How does a protein grip a surface that mixes exposed aromatic rings with many acidic side chains? Rings offer nonpolar area to bury, while carboxylates are costly to strip of water unless they find a polar partner. The target here, a DUF6985 domain-containing protein from Corynebacterium dentalis, poses this problem to a 126-residue nanobody. Every structure and binding outcome below comes from computation, and none has been measured.

Target sequence: MAPLDLEIHVEISDLEEDNEAKATEAIRNFRALPANALEAATNATFDYYKDFANEFADDEDVQEWLPQIEEPAKVWEHVNFPDYAVAQPGYEDDSPWYVVLECECDWEEKQGLQLVFRNGSEITEAGEYDGLPDWSDDMHDASGDGPYKN

Starting nanobody: QVQLVESGGGLVQAGDSLRLSCAASGRTYGLRIMGWFRQALGKEREFVAVIRLLSGKTYYTDSVKGRFTISRDNAKNTVYLQMNSLKPEDTAVYYCARFRFWDDIDSDDDGDDYYWGQGTQVTVSS

Folding the sequences together gives this model.
Amino acid sequence: MAPLDLEIHVEISDLEEDNEAKATEAIRNFRALPANALEAATNATFDYYKDFANEFADDEDVQEWLPQIEEPAKVWEHVNFPDYAVAQPGYEDDSPWYVVLECECDWEEKQGLQLVFRNGSEITEAGEYDGLPDWSDDMHDASGDGPYKN
Amino acid sequence: QVQLVESGGGLVQAGDSLRLSCAASGRTYGLRIMGWFRQALGKEREFVAVIRLLSGKTYYTDSVKGRFTISRDNAKNTVYLQMNSLKPEDTAVYYCARFRFWDDIDSDDDGDDYYWGQGTQVTVSS
């Protein structure tokens, strides 16, 4: 059961020589990930669920269907992994490439869950999908105090 | 069904500060990204700053990092842009946006996933 044993689709964009090398490296790194690579995202994924549940605690319509997830490890029982991952650059010029899993999850039907691997190797985002793989990546922060920390 | 009302624009001198506000009303469920875009005369609209309303995580274009701060007040359904150390090149109409997905942000589509305010002028003189 290796949810990371996926086809990888490359986002078609201006494939200059530098981008081809970055894409190739990201794909190679992603395929080399250990089977337990998602363990690093468990707490962040559970925090996303908790943020949603807390935001809508008084919403009767949401509470009718919201799953009750009592501990971090159980969050994965409420995630459906995609058939393929997407390798893509970040939004900014000079961004690294990322491998993105666009998952479904039981608490957020429209945006679901994105799991984002910088350079195919390090998880830098586990939260709502919004099409921006580098939002939580702190590549520009020399101290390492980016918005997402393991 | 979502309405966005910006306020706080104006004419200031280089080095000054301004704070923009954007209040959202209507059916905002699922539209959990808000932010600011700007358009200078003769240029295309460009990204300035966004915030994920659920987590509070923020993202800024490079030219404003360290000078601008976006923040939220979810109880008031409002976001703010604190603009410090303003430069003449910050002169633009600033638009508030609220949306679900980034990929559609430059669309003129008025669908359920994207809403724009009317804009507020910020002018920074030397």
């Amino acid at each position: 059961m290796a949810p990371l044993d996926l086809e990888i689709h490359v986002e078609i964009s201006d494939l200059e020589e530098d981008n081809e090398a970055k894409a190739t490296e990201a794909i190679r790194n992603f395929r080399a990930l250990p089977a337990n690579a998602l363990e690093a995202a468990t707490n962040a994924t559970f925090d996303y669920y908790k943020d949603f549940a807390n935001e809508f605690a008084d919403d009767e319509d949401v509470q009718e269907w919201l799953p009750q997830i009592e501990e971090p490890a159980k969050v994965w029982e409420h995630v459906n992994f995609p058939d393929y991952a997407v390798a893509q650059p970040g939004y900014e010029d000079d961004s690294p490439w990322y491998v993105v899993l666009e998952c479904e999850c039981d608490w957020e039907e429209k945006q679901g869950l994105q799991l984002v691997f910088r350079n195919g190797s390090e998880i830098t985002e586990a939260g709502e999908y919004d099409g921006l793989p580098d939002w939580s990546d702190d590549m520009h922060d020399a101290s390492g105090d980016g918005p997402y920390k393991n | 069904q979502v309405q966005l009302v910006e306020s706080g624009g104006g004419l200031v001198q280089a080095g000054d500060s301004l704070r923009l506000s954007c209040a959202a009303s209507g059916r905002t469920y699922g539209l959990r990204i808000m932010g600011w875009f700007r358009q200078a005369l003769g240029k295309e609209r460009e990204f300035v700053a966004v915030i994920r309303l659920l987590s509070g995580k923020t993202y800024y274009t490079d030219s404003v990092k360290g000078r601008f701060t976006i923040s939220r007040d979810n109880a008031k359904n409002t976001v703010y842009l604190q603009m410090n150390s303003l430069k003449p090149e910050d002169t633009a109409v600033y638009y508030c946006a609220r949306f679900r997905f980034w990929d559609d942000i430059d669309s003129d589509d008025d669908g359920d996933d994207y809403y724009w305010g009317q804009g507020t002028q910020v002018t920074v003189s030397s």

Residues are numbered sequentially along each chain, not by an antibody scheme. Mutations are always in the binder, and each design is built on and compared with the current lead, initially the starting nanobody.

With W102L, in CDR3, predicted binding goes down. The tryptophan lies against target Y91 and L132, and its backbone hydrogen-bonds to that of target D130. The leucine design has no reliable pose, which suggests that the smaller side chain cannot replace the broad ring.

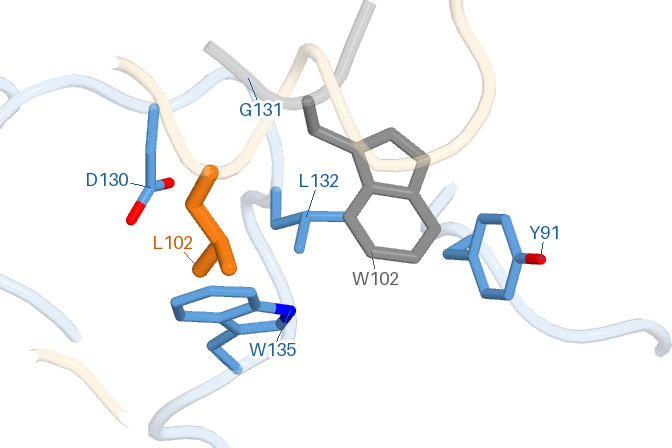
W102L is overlaid on the earlier pose, with the old side chain gray, the new one orange and target residues, including Y91, D130 and L132, blue. Throughout, dashed lines are the polar contacts of just the one model drawn; a bond that most other predictions lack is treated as absent in the text.

The predicted verdict on S55I, in CDR2, is worse binding. The serine only grazes target D51, and with isoleucine the complex becomes uncertain. A bulky nonpolar group may sit badly near a carboxylate, though so faint a contact explains little.

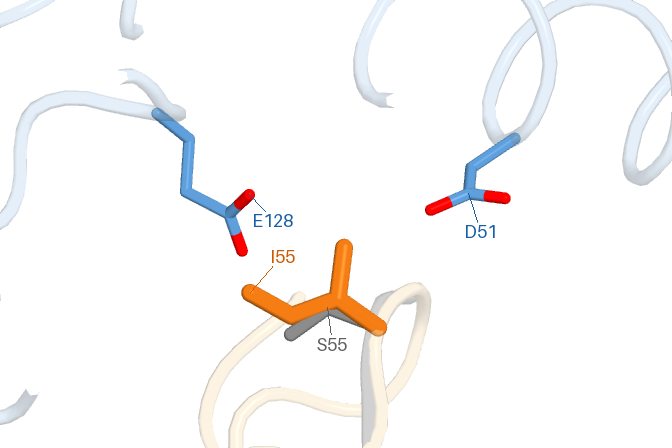
S55I is overlaid on the earlier pose near target D51 and E128.

W102E is flagged for a possible affinity loss. No dependable pose emerges. Glutamate offers little to target Y91 and L132 and would bring negative charge near target D130, so it plausibly shares leucine's shortcoming and adds another.

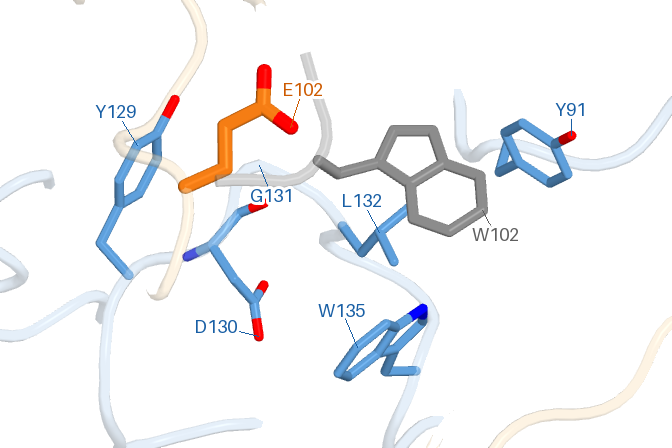
W102E is overlaid on the earlier pose near target Y91, D130 and L132.

If R52K were made in CDR2, binding would probably be compromised. The arginine forms salt bridges with target E125 and D130 and rests on target W135. Lysine keeps the charge but gives no trustworthy pose, so in this lead the wider reach of arginine's guanidinium group may matter.

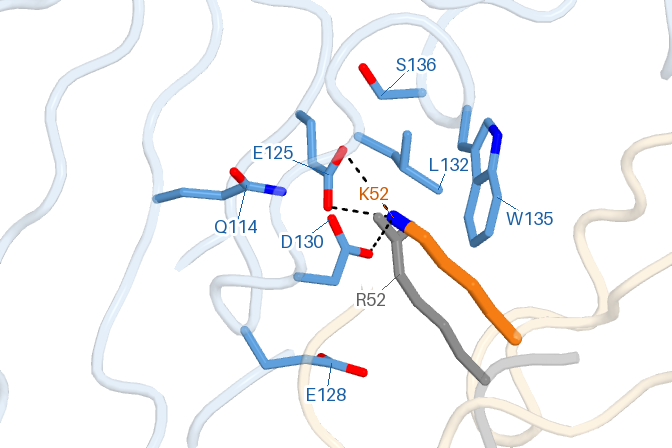
R52K is shown with target E125, E128, D130 and W135.

Following R52D, the binder is predicted to hold the target more weakly. Its placement is unresolved, as might be expected when a carboxylate replaces the cation between target E125 and D130.

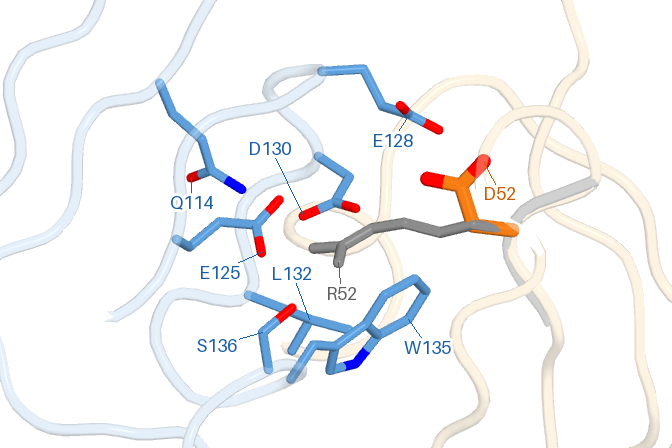
R52D is overlaid on the earlier pose near target E125, D130 and W135.

Under R52M, modelled binding falls, again without a settled pose. Methionine is long enough to suggest packing on target W135 but cannot form salt bridges, so length alone seems insufficient.

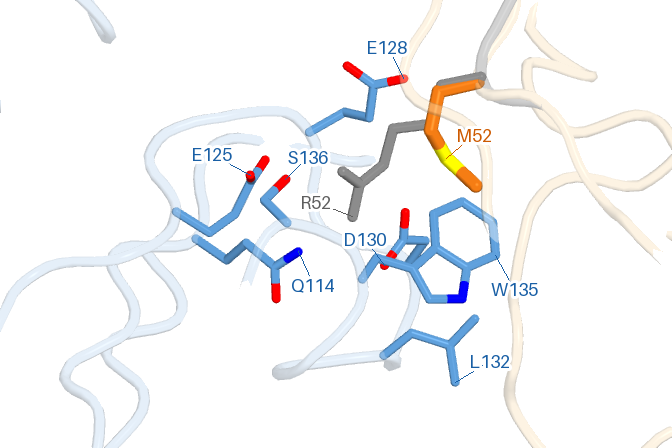
R52M is overlaid on the earlier pose near target E125, D130 and W135.

For R32M, in CDR1, the computed verdict is improved binding. The arginine touches target F52, pairs with target E108 and hydrogen-bonds to target Q111. Methionine instead meets target F56 and bonds to Q111 through its backbone. The pose shifts: binder Y29 gains target F52 and W65, binder R52 pairs with target E128, and binder R100 escapes the like charge of target K110. This better overall seating apparently outweighs the lost salt bridge. The design becomes the current lead.

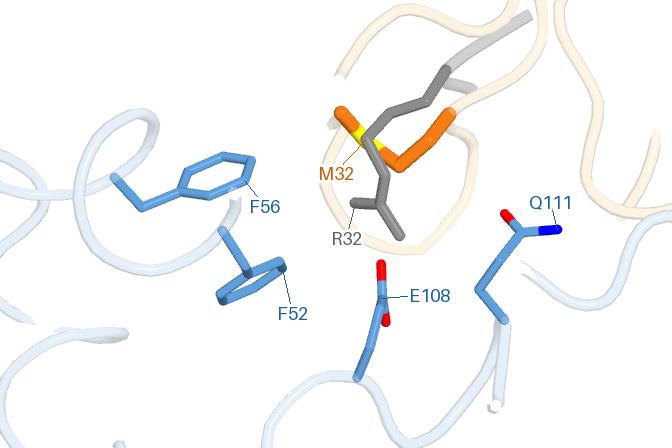
R32M is shown with target F52, F56, E108 and Q111.

Y59M, in CDR2, is flagged for a possible affinity gain. Methionine keeps the tyrosine's packing against target Y91 and W135 but gives up its contact and hydrogen bond with target E92. Elsewhere, binder I33 gains target W135 and binder Y29 gains target K110, while binder F101 leaves target G131. A flexible side chain may fit the two rings more comfortably. Y59M joins R32M in the current lead.

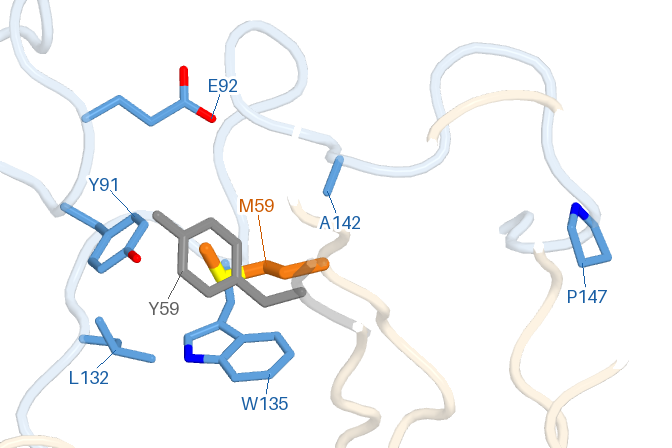
Y59M is shown with target Y91, E92 and W135.

If S55E+R100L+W102V were made, binding would probably be severely compromised. The new glutamate sits near the like-charged target E128. Leucine at 100 still touches target K110 and Q111 but loses the backbone hydrogen bond to Q111. Valine at 102 loses all of the tryptophan's steady contacts. That echoes the earlier replacements at 102, but the blame cannot be divided among the three.

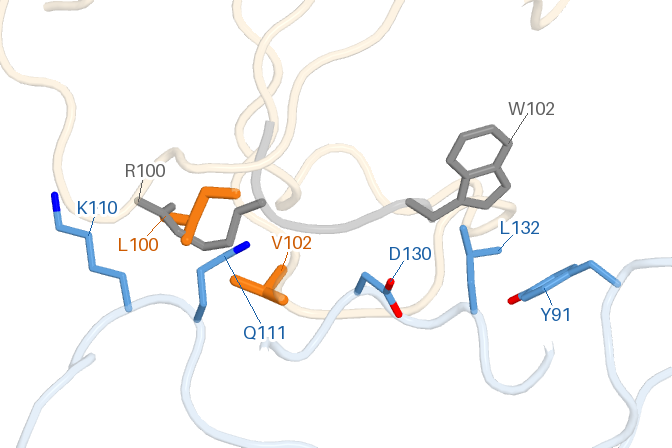
R100L and W102V are shown with target Y91, K110, Q111, D130 and L132.

Following D103R, in CDR3, predicted binding is about as strong as before. The aspartate has no persistent partner and the arginine merely brushes target D130. Positive charge seems to earn little without a well-placed partner, and the current lead stays.

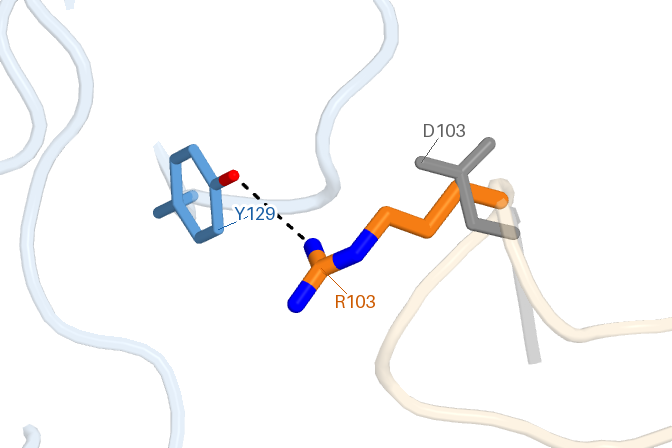
D103R is shown with target Y129.

With I51V, in CDR2, computed binding stays roughly put. Both side chains only skim target W135, so removing a methyl group changes little at the interface. The mutation is not kept.

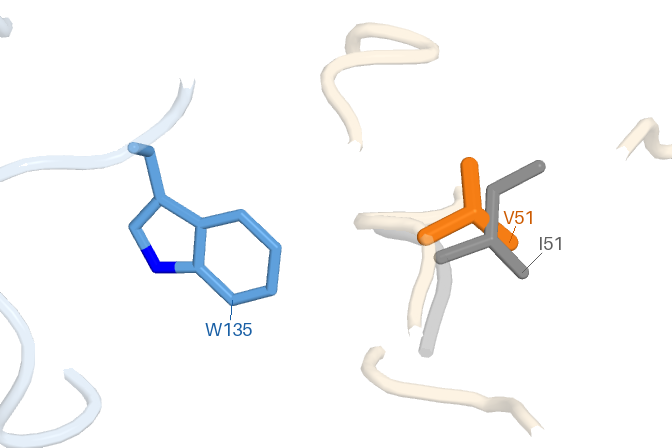
I51V is shown with target W135.

The predicted verdict on R52I+K57V+M59Y is much worse binding. In the current lead, binder R52 pairs with target E125 and D130, while binder K57 also pairs with E125 and hydrogen-bonds to target S136. The new design removes both cations, reverses the earlier gain at 59 and has no credible pose. Leaving the acidic patch unpartnered is a likely contributor, although no mutation is isolated here.

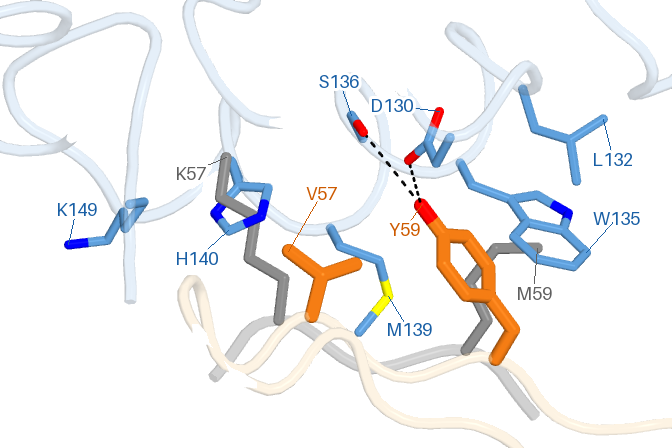
K57V and M59Y are shown with target D130, L132, W135 and S136.

L54F, in CDR2, is flagged for a possible large affinity loss. Leucine nestles among the target's helical residues Y48, D51, F52 and E55. With phenylalanine the binder cannot be placed with confidence, perhaps because a larger, rigid ring does not fit the space, even among aromatic neighbors.

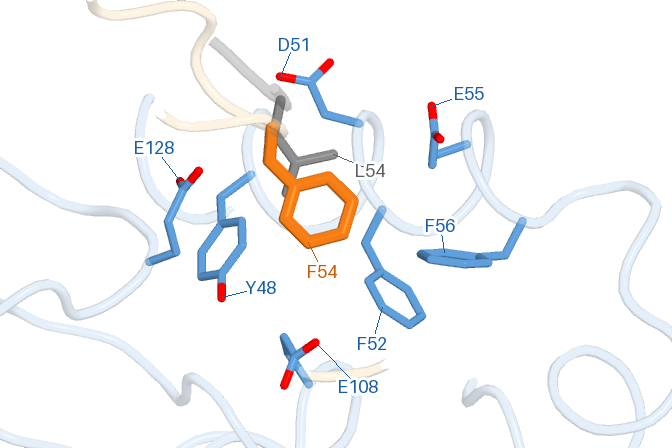
L54F is shown with target Y48, D51, F52 and E55.

If V50I were made in CDR2, binding would probably improve. Both residues lean on target W135, so the contacts alone do not explain the gain, though the extra methyl group may cover the ring more fully. V50I is carried into the current lead.

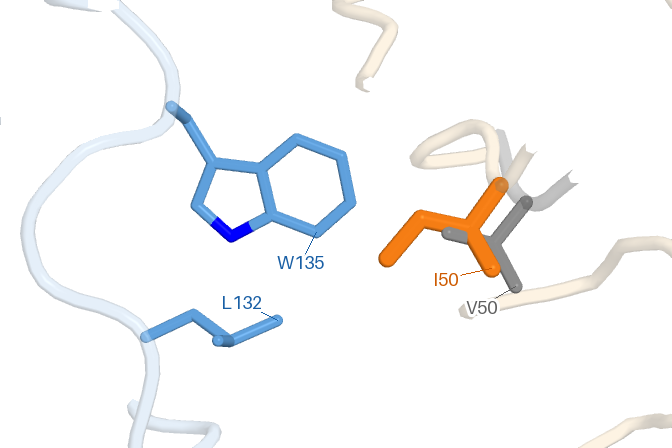
V50I is shown with target L132 and W135.

Following M32R, the binder is predicted to bind far more weakly. Methionine here only lightly touches target Q111 and E128, whereas arginine recovers its original contacts with target F52, E108 and Q111. However, binder Y29 loses target F52 and K110, and framework N74 loses a hydrogen bond to target E55. Both directions of this swap suggest that arginine makes attractive contacts at its neighbors' expense.

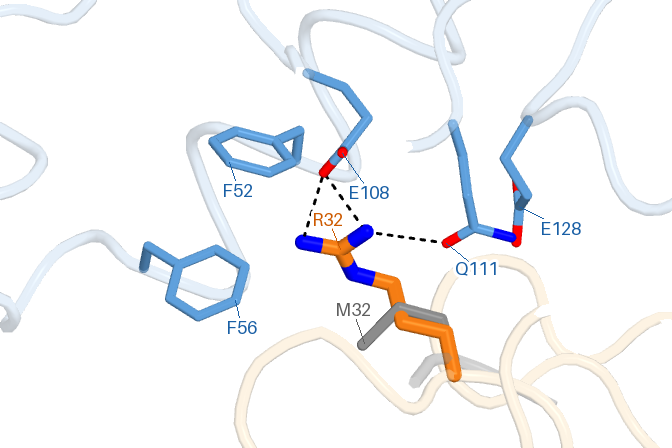
M32R is shown with target F52, F56, E108 and Q111.

With G30D+R52K+F101G, predicted binding goes up. The new aspartate in CDR1 packs against target K110. Lysine at 52 keeps the salt bridges to target E125 and D130 but not the bonds to target E128, and glycine at 101 gives up the packing on target Y129. Binder M32 and I33 gain contacts with target Q111, while binder K57 loses its salt bridge to E125. Since R52K alone was unfavorable in the starting nanobody, its effect probably depends on its surroundings, and no single mutation can take the credit. All three enter the current lead.

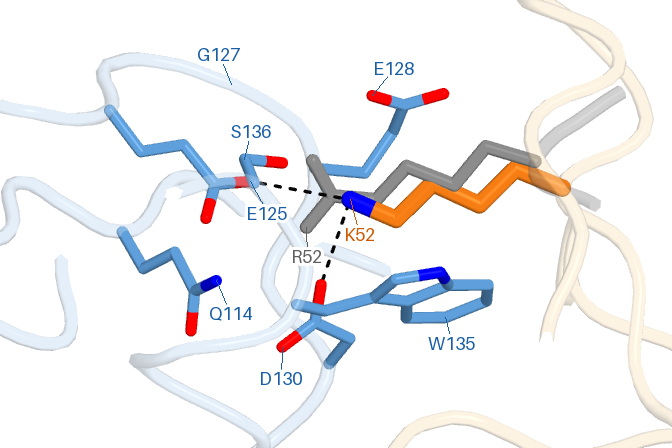
R52K is shown with target E125, E128, D130 and W135.

For Y29L, in CDR1, the computed verdict is worse binding. Tyrosine contacts target F56, V62 and W65. Leucine keeps F56 and V62 and picks up target F52, but loses W65. Small gains elsewhere do not compensate, suggesting that the ring's reach across this patch matters. The current lead keeps its tyrosine.

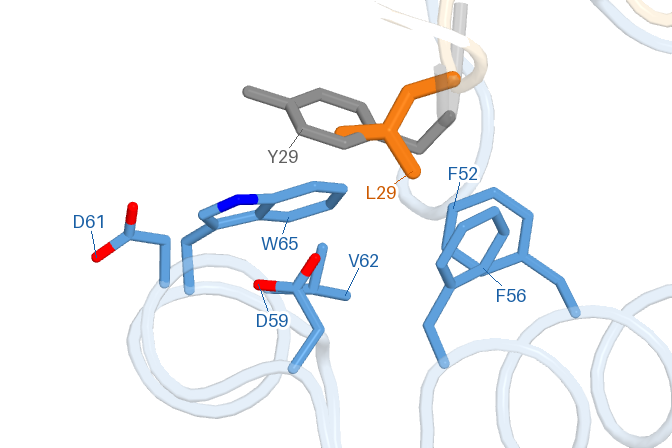
Y29L is shown with target F52, F56, V62 and W65.

The best design overall carries G30D+R32M+V50I+R52K+Y59M+F101G. It is predicted to bind far better than the starting nanobody, with a confidently modelled interface.

Final nanobody: QVQLVESGGGLVQAGDSLRLSCAASGRTYDLMIMGWFRQALGKEREFVAIIKLLSGKTMYTDSVKGRFTISRDNAKNTVYLQMNSLKPEDTAVYYCARFRGWDDIDSDDDGDDYYWGQGTQVTVSS

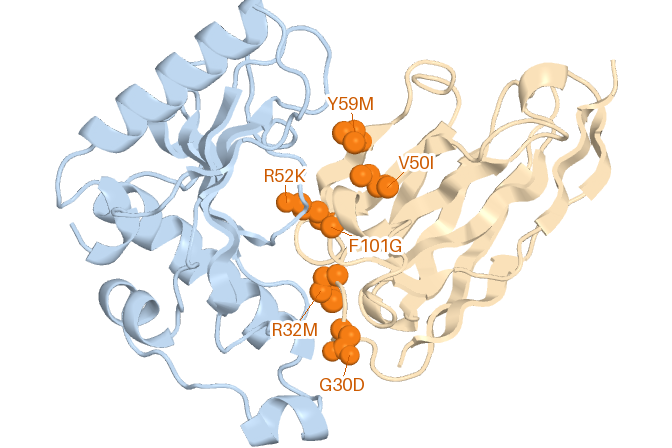
The final complex shows the target in pale blue, the binder in pale orange and the side chains that differ from the start as orange spheres.

For this target, the predictions favor nonpolar side chains of well-matched size around a carefully placed positive charge. They favor tryptophan at binder 102 against target Y91 and L132, tyrosine at binder 29 across target F56, V62 and W65, and leucine at binder 54 beside target Y48 and F52. Isoleucine at binder 50 and methionine at binder 59 suit target W135. Binder 52 needs a cation for target E125 and D130, with lysine succeeding only alongside other changes, and binder 32 does better with methionine than arginine. The tested changes at binder 51 and 103 matter little. The predictions argue against shrinking the rings at binder 29 or 102, putting phenylalanine at 54 or isoleucine at 55, removing the positive charge at 52, and keeping a salt bridge that costs the surrounding packing.